# Mutations in a Minibinder Against UPF0147 Protein APE_2336a

The target is UPF0147 protein APE_2336a from Aeropyrum pernix.

Target sequence: MAMNLPADNEGKIKLAMSILVTIINDTGVPRNIRRAAANALTHLRDPRLSPAVRAANAISALEEVSQDPNMPFYARTRIWQVITILETVRD

Starting binder, the initial template: SSLAEQIAQDEALEREMIEEIETQAQILARLKARADELQRMIRATGSRVTRAELEARYNRAIRILSKAADFFEQLKRELGRVRRRIRERR

This is the structural model for those sequences.
């Protein structure tokens, strides 16, 4: 991963969301995986929850599909990039 | 497609997979560093409530690291298959 991580929670969440949007819009990615990415994005946007809880919920949504054998390798790597960024979101 | 085209396609796939393996290795390093950071925070806190919260975060980080490592091993196995296919066609 050649990407520099932002130092703050909002930056991390914005970066994660931008990657998720690329997955959601990629017709080469199976529909169930695009749907999981959309669900994760919805969690990240939830204004009622703290950044850490938003991140945790998004990670859970992505973990459900992380082992799907039909996911292209490049998309799976992007899913892991998102999970890794979100895991560093601080309380 | 011709044999030459099939070999060229697999060689492009090989290069792509090497890049994905390098990316996944960096992901594992970040996740390991995060788990180590959480362990240090757990050892440093005197608060039972804070410790319990950090331990939950550590357990999640370890679970995530394990799954990411499984994918890393899968990528290496698939690269091996692609390399064998290239050799067998030449």
């Amino acid at each position: 991963m050649a990407m520099n991580l932002p130092a703050d929670n909002e930056g991390k969440i914005k970066l994660a969301m931008s990657i998720l949007v690329t997955i959601i819009n990629d017709t080469g990615v199976p529909r169930n995986i695009r749907r999981a990415a959309a669900n994760a994005l919805t969690h990240l946007r939830d204004p009622r929850l703290s950044p850490a809880v938003r991140a945790a919920n998004a990670i859970s949504a992505l973990e459900e599909v992380s082992q799907d054998p039909n996911m292209p390798f490049y998309a799976r790597t992007r899913i892991w990039q998102v999970i890794t960024i979100l895991e560093t979101v601080r309380d | 497609s011709s044999l030459a085209e099939q070999i060229a396609q697999d060689e492009a796939l090989e290069r792509e997979m090497i890049e994905e393996i390098e990316t996944q290795a960096q992901i594992l390093a970040r996740l390991k560093a995060r788990a180590d950071e959480l362990q240090r925070m757990i050892r440093a806190t005197g608060s039972r409530v804070t410790r319990a919260e950090l331990e939950a975060r550590y357990n999640r980080a370890i679970r995530i690291l394990s799954k990411a490592a499984d994918f890393f091993e899968q990528l290496k196995r698939e690269l091996g298959r692609v390399r064998r296919r290239i050799r067998e066609r030449r």

All structures and effects described here are computed predictions, not measurements.

## R57L

Binder R57, on helix 2, forms a salt bridge with target E87 and hydrogen bonds to the backbone of E87 and V89. The predicted call for R57L is worse binding, so the template stays. Leucine makes no lasting contact with the target, probably because it lacks arginine's reach, charge and hydrogen-bond donors.

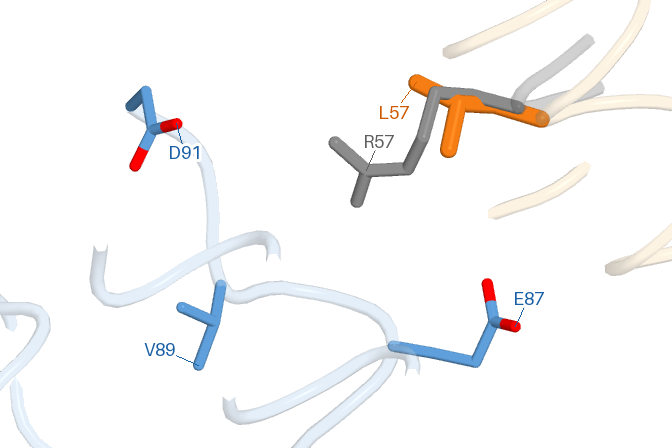
R57L is shown with the old side chain in gray, the new one in orange, and target E87, V89 and D91 in blue. Only one of the repeated predictions is pictured each time, with dashes for its possible hydrogen bonds; some don't hold up in repeat predictions, and the text doesn't count them.

## R57N

R57N replaces the same arginine, bonded to target E87 and V89, with a short, neutral amide. There is reason to expect weaker binding, and the template keeps R57. Asparagine rests against target R90 but reproduces none of the original bonds, suggesting that polarity alone is insufficient here.

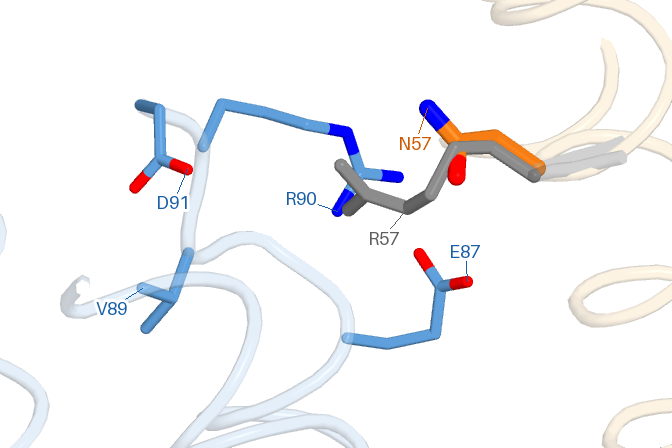
R57N is shown with target E87, V89, R90 and D91.

## E19I

E19I puts a hydrophobic residue on helix 1 in place of a glutamate that has no consistent target contact. The predicted outcome, compared with the template, is a gain, and this design becomes the template. Isoleucine has no consistent partner on the target either, so the contacts do not explain the result.

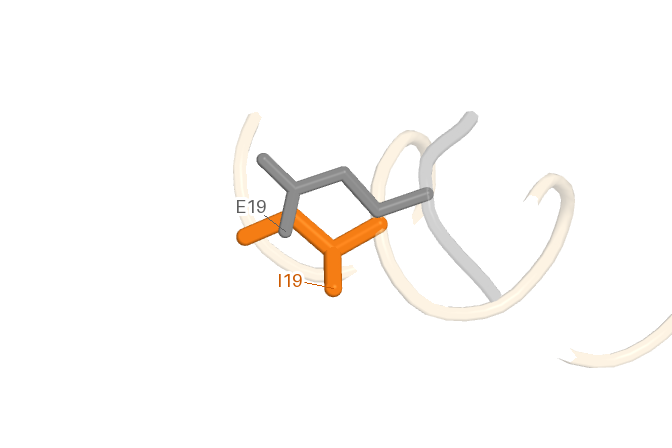
E19I is shown with no target residue near enough to draw.

## I27N

Binder I27, on helix 1, lies against target W80 and Q81. The I27N design looks like a far better binder than the template in the predictions, and it is carried forward.

Asparagine touches target Q81 and T84. Elsewhere, binder L31 meets target E87 and binder Q74 meets target F73, while target E87 loses its salt bridge to binder R34 and its backbone hydrogen bond to binder R57. Removing a β-branched side chain beside target W80 may let the helices settle into a better fit.

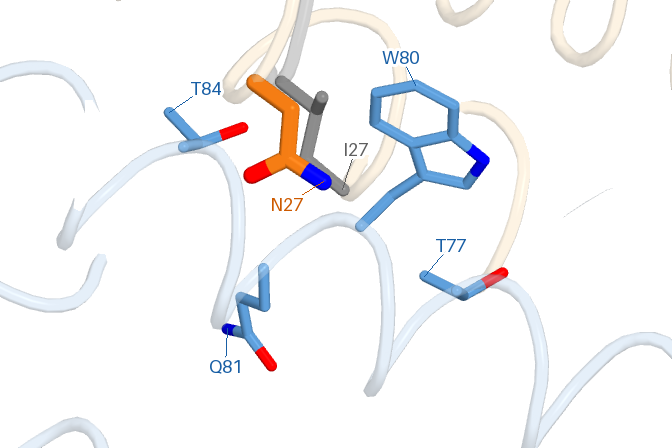
I27N is shown with target T77, W80, Q81 and T84.

## R57L alongside I19 and N27

In the current template, binder R57 pairs with target D91, and R57L removes its positive charge. The takeaway is that predicted binding deteriorates, so arginine stays. Leucine again finds no stable partner. New hydrogen bonds from binder T23 and Q26 to the target's N-terminal backbone apparently do not make up for the lost salt bridge.

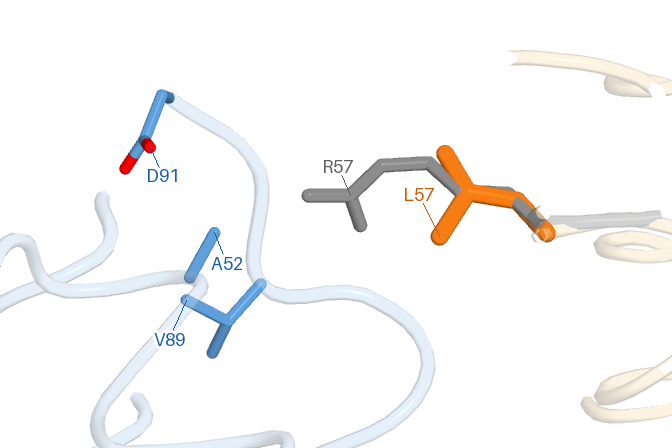
R57L is shown with target A52, V89 and D91.

## N27Y

N27Y introduces an aromatic ring where the binder's asparagine meets target Q81 and T84. The computed affinity comes out far behind the template's, and N27 is retained. The complex cannot be modelled reliably, so no new contacts can be assigned. One possibility is that the ring is too bulky for this spot on the target helix.

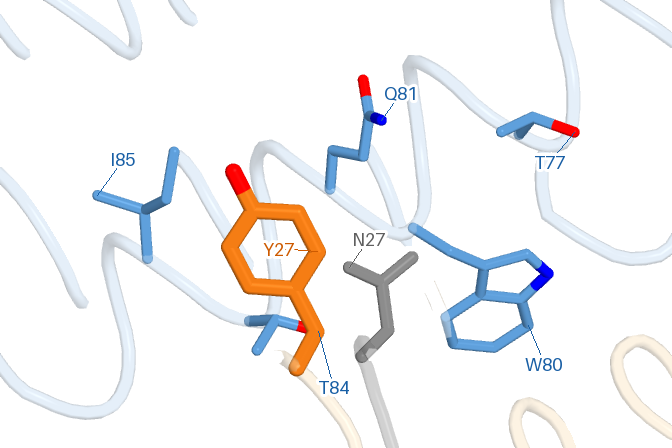
N27Y is shown with target T77, W80, Q81, T84 and I85.

## A68L

Binder A68, on helix 2, sets its methyl group against target W80. For A68L, the predicted call is far worse binding, and the template is unchanged.

Leucine still touches target W80, but binder M17 loses target F73, and binder E20 loses both its contact with target Y74 and its hydrogen bond to target T77. Binder Q24 and N27 gain hydrogen bonds to target T77 and T84, respectively. The larger side chain probably acts as a wedge that shifts helix 1.

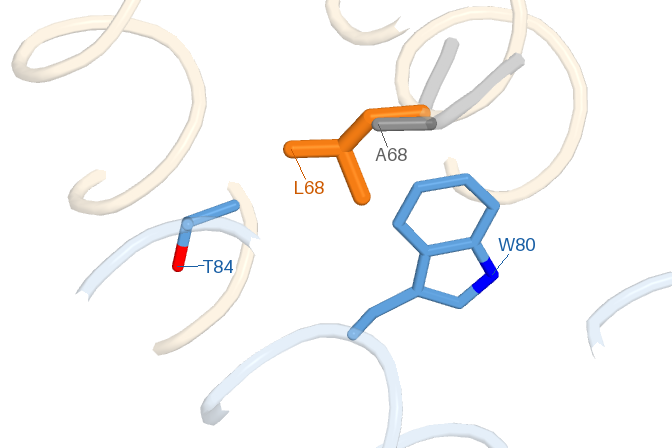
A68L is shown with target W80 and T84.

## Q24F

Binder Q24 contacts target W80 from helix 1. Q24F is expected to make binding neither stronger nor weaker, and it is not adopted. Phenylalanine touches target W80 and Q81, and binder I19, E22 and T23 pick up contacts with the target's N-terminus. Meanwhile, binder M17 and E20 lose their hold on target F73, Y74 and T77, so gains and losses may cancel.

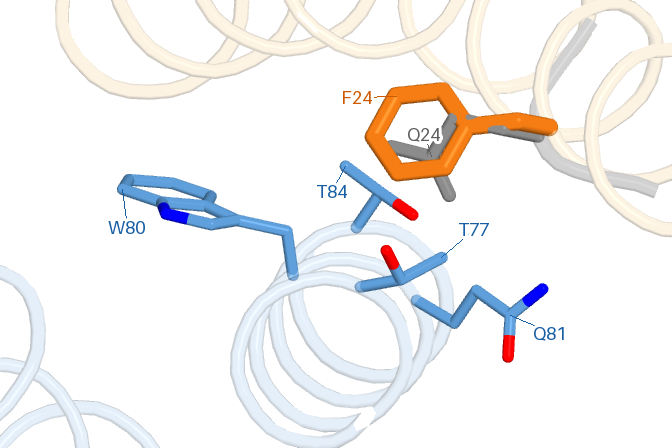
Q24F is shown with target T77, W80, Q81 and T84, with the old binder laid onto the new pose.

## N27F

N27F exchanges the binder's amide beside target Q81 and T84 for a phenyl ring. Against the template, the predicted outcome is a large loss, so asparagine stays. As with tyrosine, no trustworthy bound arrangement emerges. The shared result points to the ring's bulk, more than tyrosine's hydroxyl, as the likely problem.

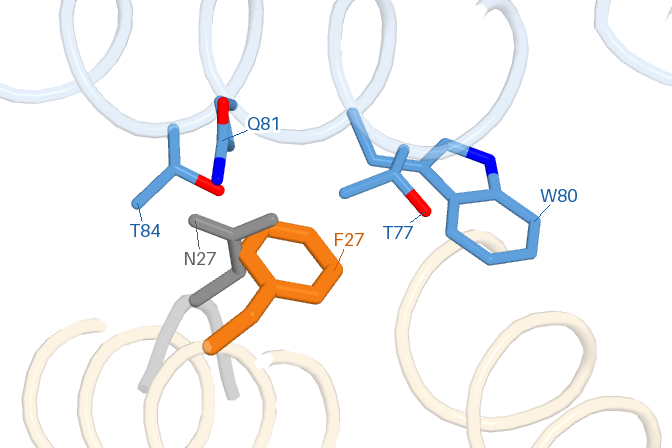
N27F is shown with target T77, W80, Q81 and T84.

## R57F

R57F substitutes an aromatic residue for the binder arginine that pairs with target D91. As modelled, this design looks like a worse binder than the template and is set aside. Phenylalanine leans on target R90, which loses its salt bridge to binder E37, and binder N27 parts from target T84. Losing two ion pairs plausibly outweighs the new contacts between binder Q26 and target M1 and A2.

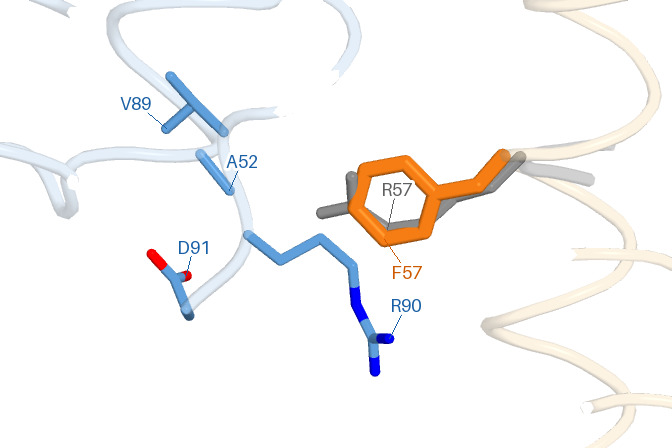
R57F is shown with target A52, V89, R90 and D91.

## R30I

Binder R30, on helix 1, hydrogen bonds to the backbone of target M3 and touches target L5 and T84. The takeaway for R30I is that predicted binding improves slightly, and this design becomes the template. Isoleucine keeps only the contact with target T84. A compact nonpolar side chain may suit that threonine's methyl group better than a long, charged one.

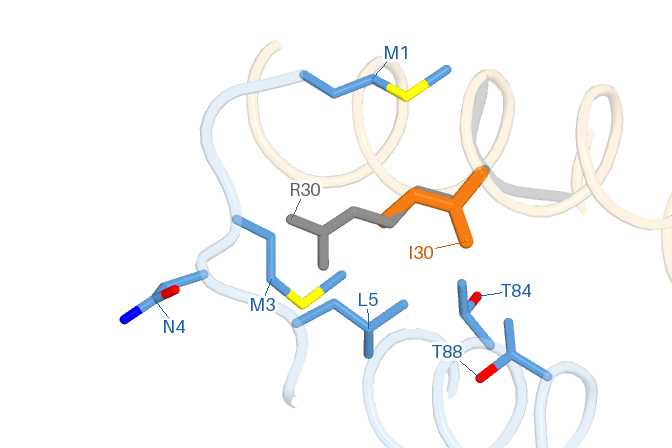
R30I is shown with target M1, M3, N4, L5, T84 and T88.

## R57F alongside I30

Binder R57 now hydrogen bonds to the backbone of target V89 as well as pairing with target D91. The computed affinity of R57F comes out even with this template's, and arginine remains. Phenylalanine only grazes target E87, and binder R34 loses its hydrogen bond to target V89. The contacts leave it unclear why the mutation is tolerated in this background.

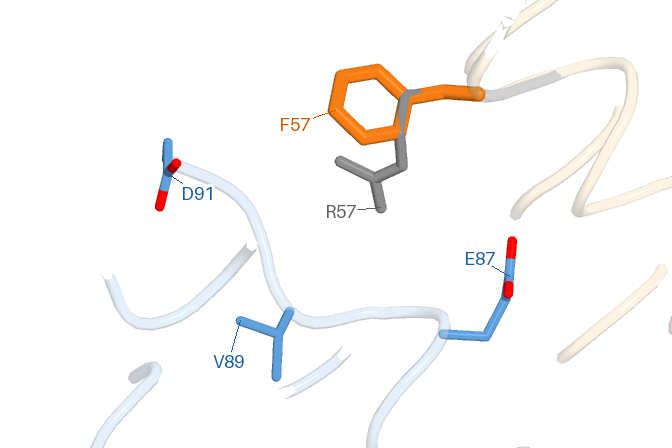
R57F is shown with target E87, V89 and D91.

## I64Y

Binder I64, on helix 2, sits against target W80 and I83. The predicted call for I64Y is no real difference, so the template stands.

Tyrosine keeps both contacts, reaches target I59 and E87, and hydrogen bonds to target E63. However, binder K67 loses its salt bridge to E63, and binder R34 loses its hydrogen bonds to the target backbone at E87 and V89. The larger residue seems to trade one set of interactions for another.

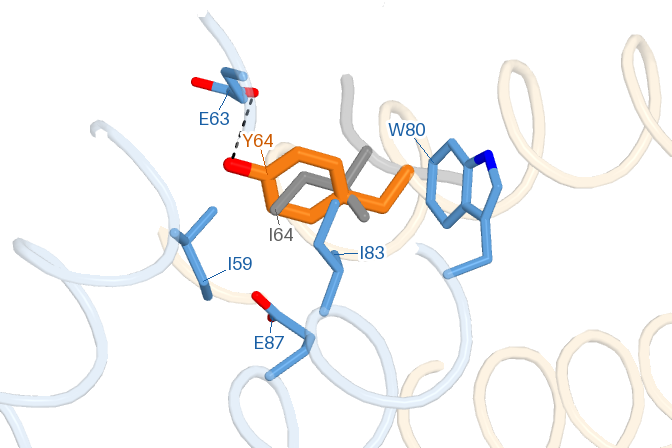
I64Y is shown with target I59, E63, W80, I83 and E87.

## N27L

N27L replaces the binder's asparagine, next to target Q81 and T84, with a nonpolar residue of similar shape. There is reason to expect about the same binding strength, and the template keeps N27. Leucine retains both contacts and adds target A2 and W80. Since leucine and asparagine both branch at the γ carbon, shape may matter more here than polarity.

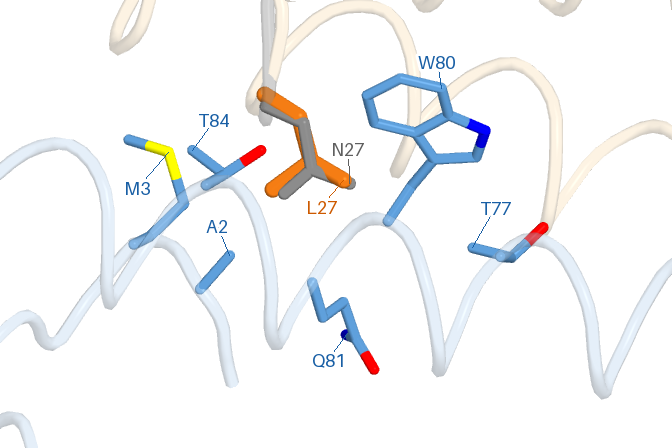
N27L is shown with target A2, M3, T77, W80, Q81 and T84.

## E19I, I27N and R30I together

The best design carries E19I, I27N and R30I. Its interface is modelled with confidence, and it is predicted to bind far better than the starting binder.

Final sequence: SSLAEQIAQDEALEREMIIEIETQAQNLAILKARADELQRMIRATGSRVTRAELEARYNRAIRILSKAADFFEQLKRELGRVRRRIRERR

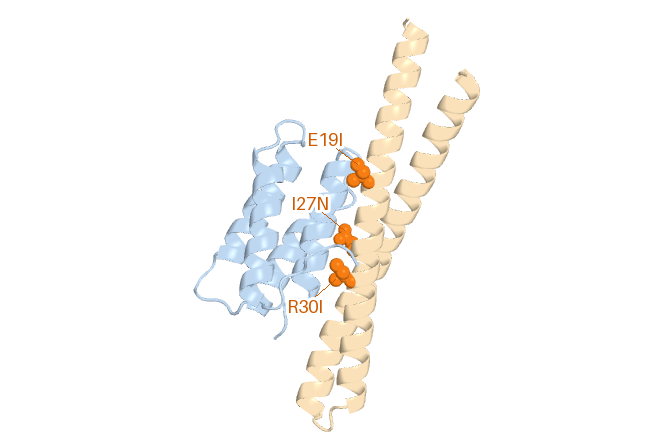
The final complex is shown with the target in pale blue, the binder in pale orange, and the E19I, I27N and R30I side chains as orange spheres.

The predictions favor a binder that surrounds target W80 with Q24, I64, K67, A68 and F71, and covers target F73 with M17, F71, Q74, L75 and E78. Polar contacts complete the interface: binder E20 hydrogen bonds to target T77, binder R63 and K67 pair with target E63, and binder R60, E37 and R57 pair with target E87, R90 and D91, respectively.

Among the binder positions varied, the predictions favor asparagine or leucine at 27 and a small side chain at 68. Isoleucine is preferred at 19, for unclear reasons, and slightly at 30. Arginine is the safest choice at 57, although phenylalanine matches it once I30 is present. Aromatic residues at 24 and 64 add local contacts without a predicted gain. The changes most worth avoiding are an aromatic ring at 27 and leucine's extra bulk at 68.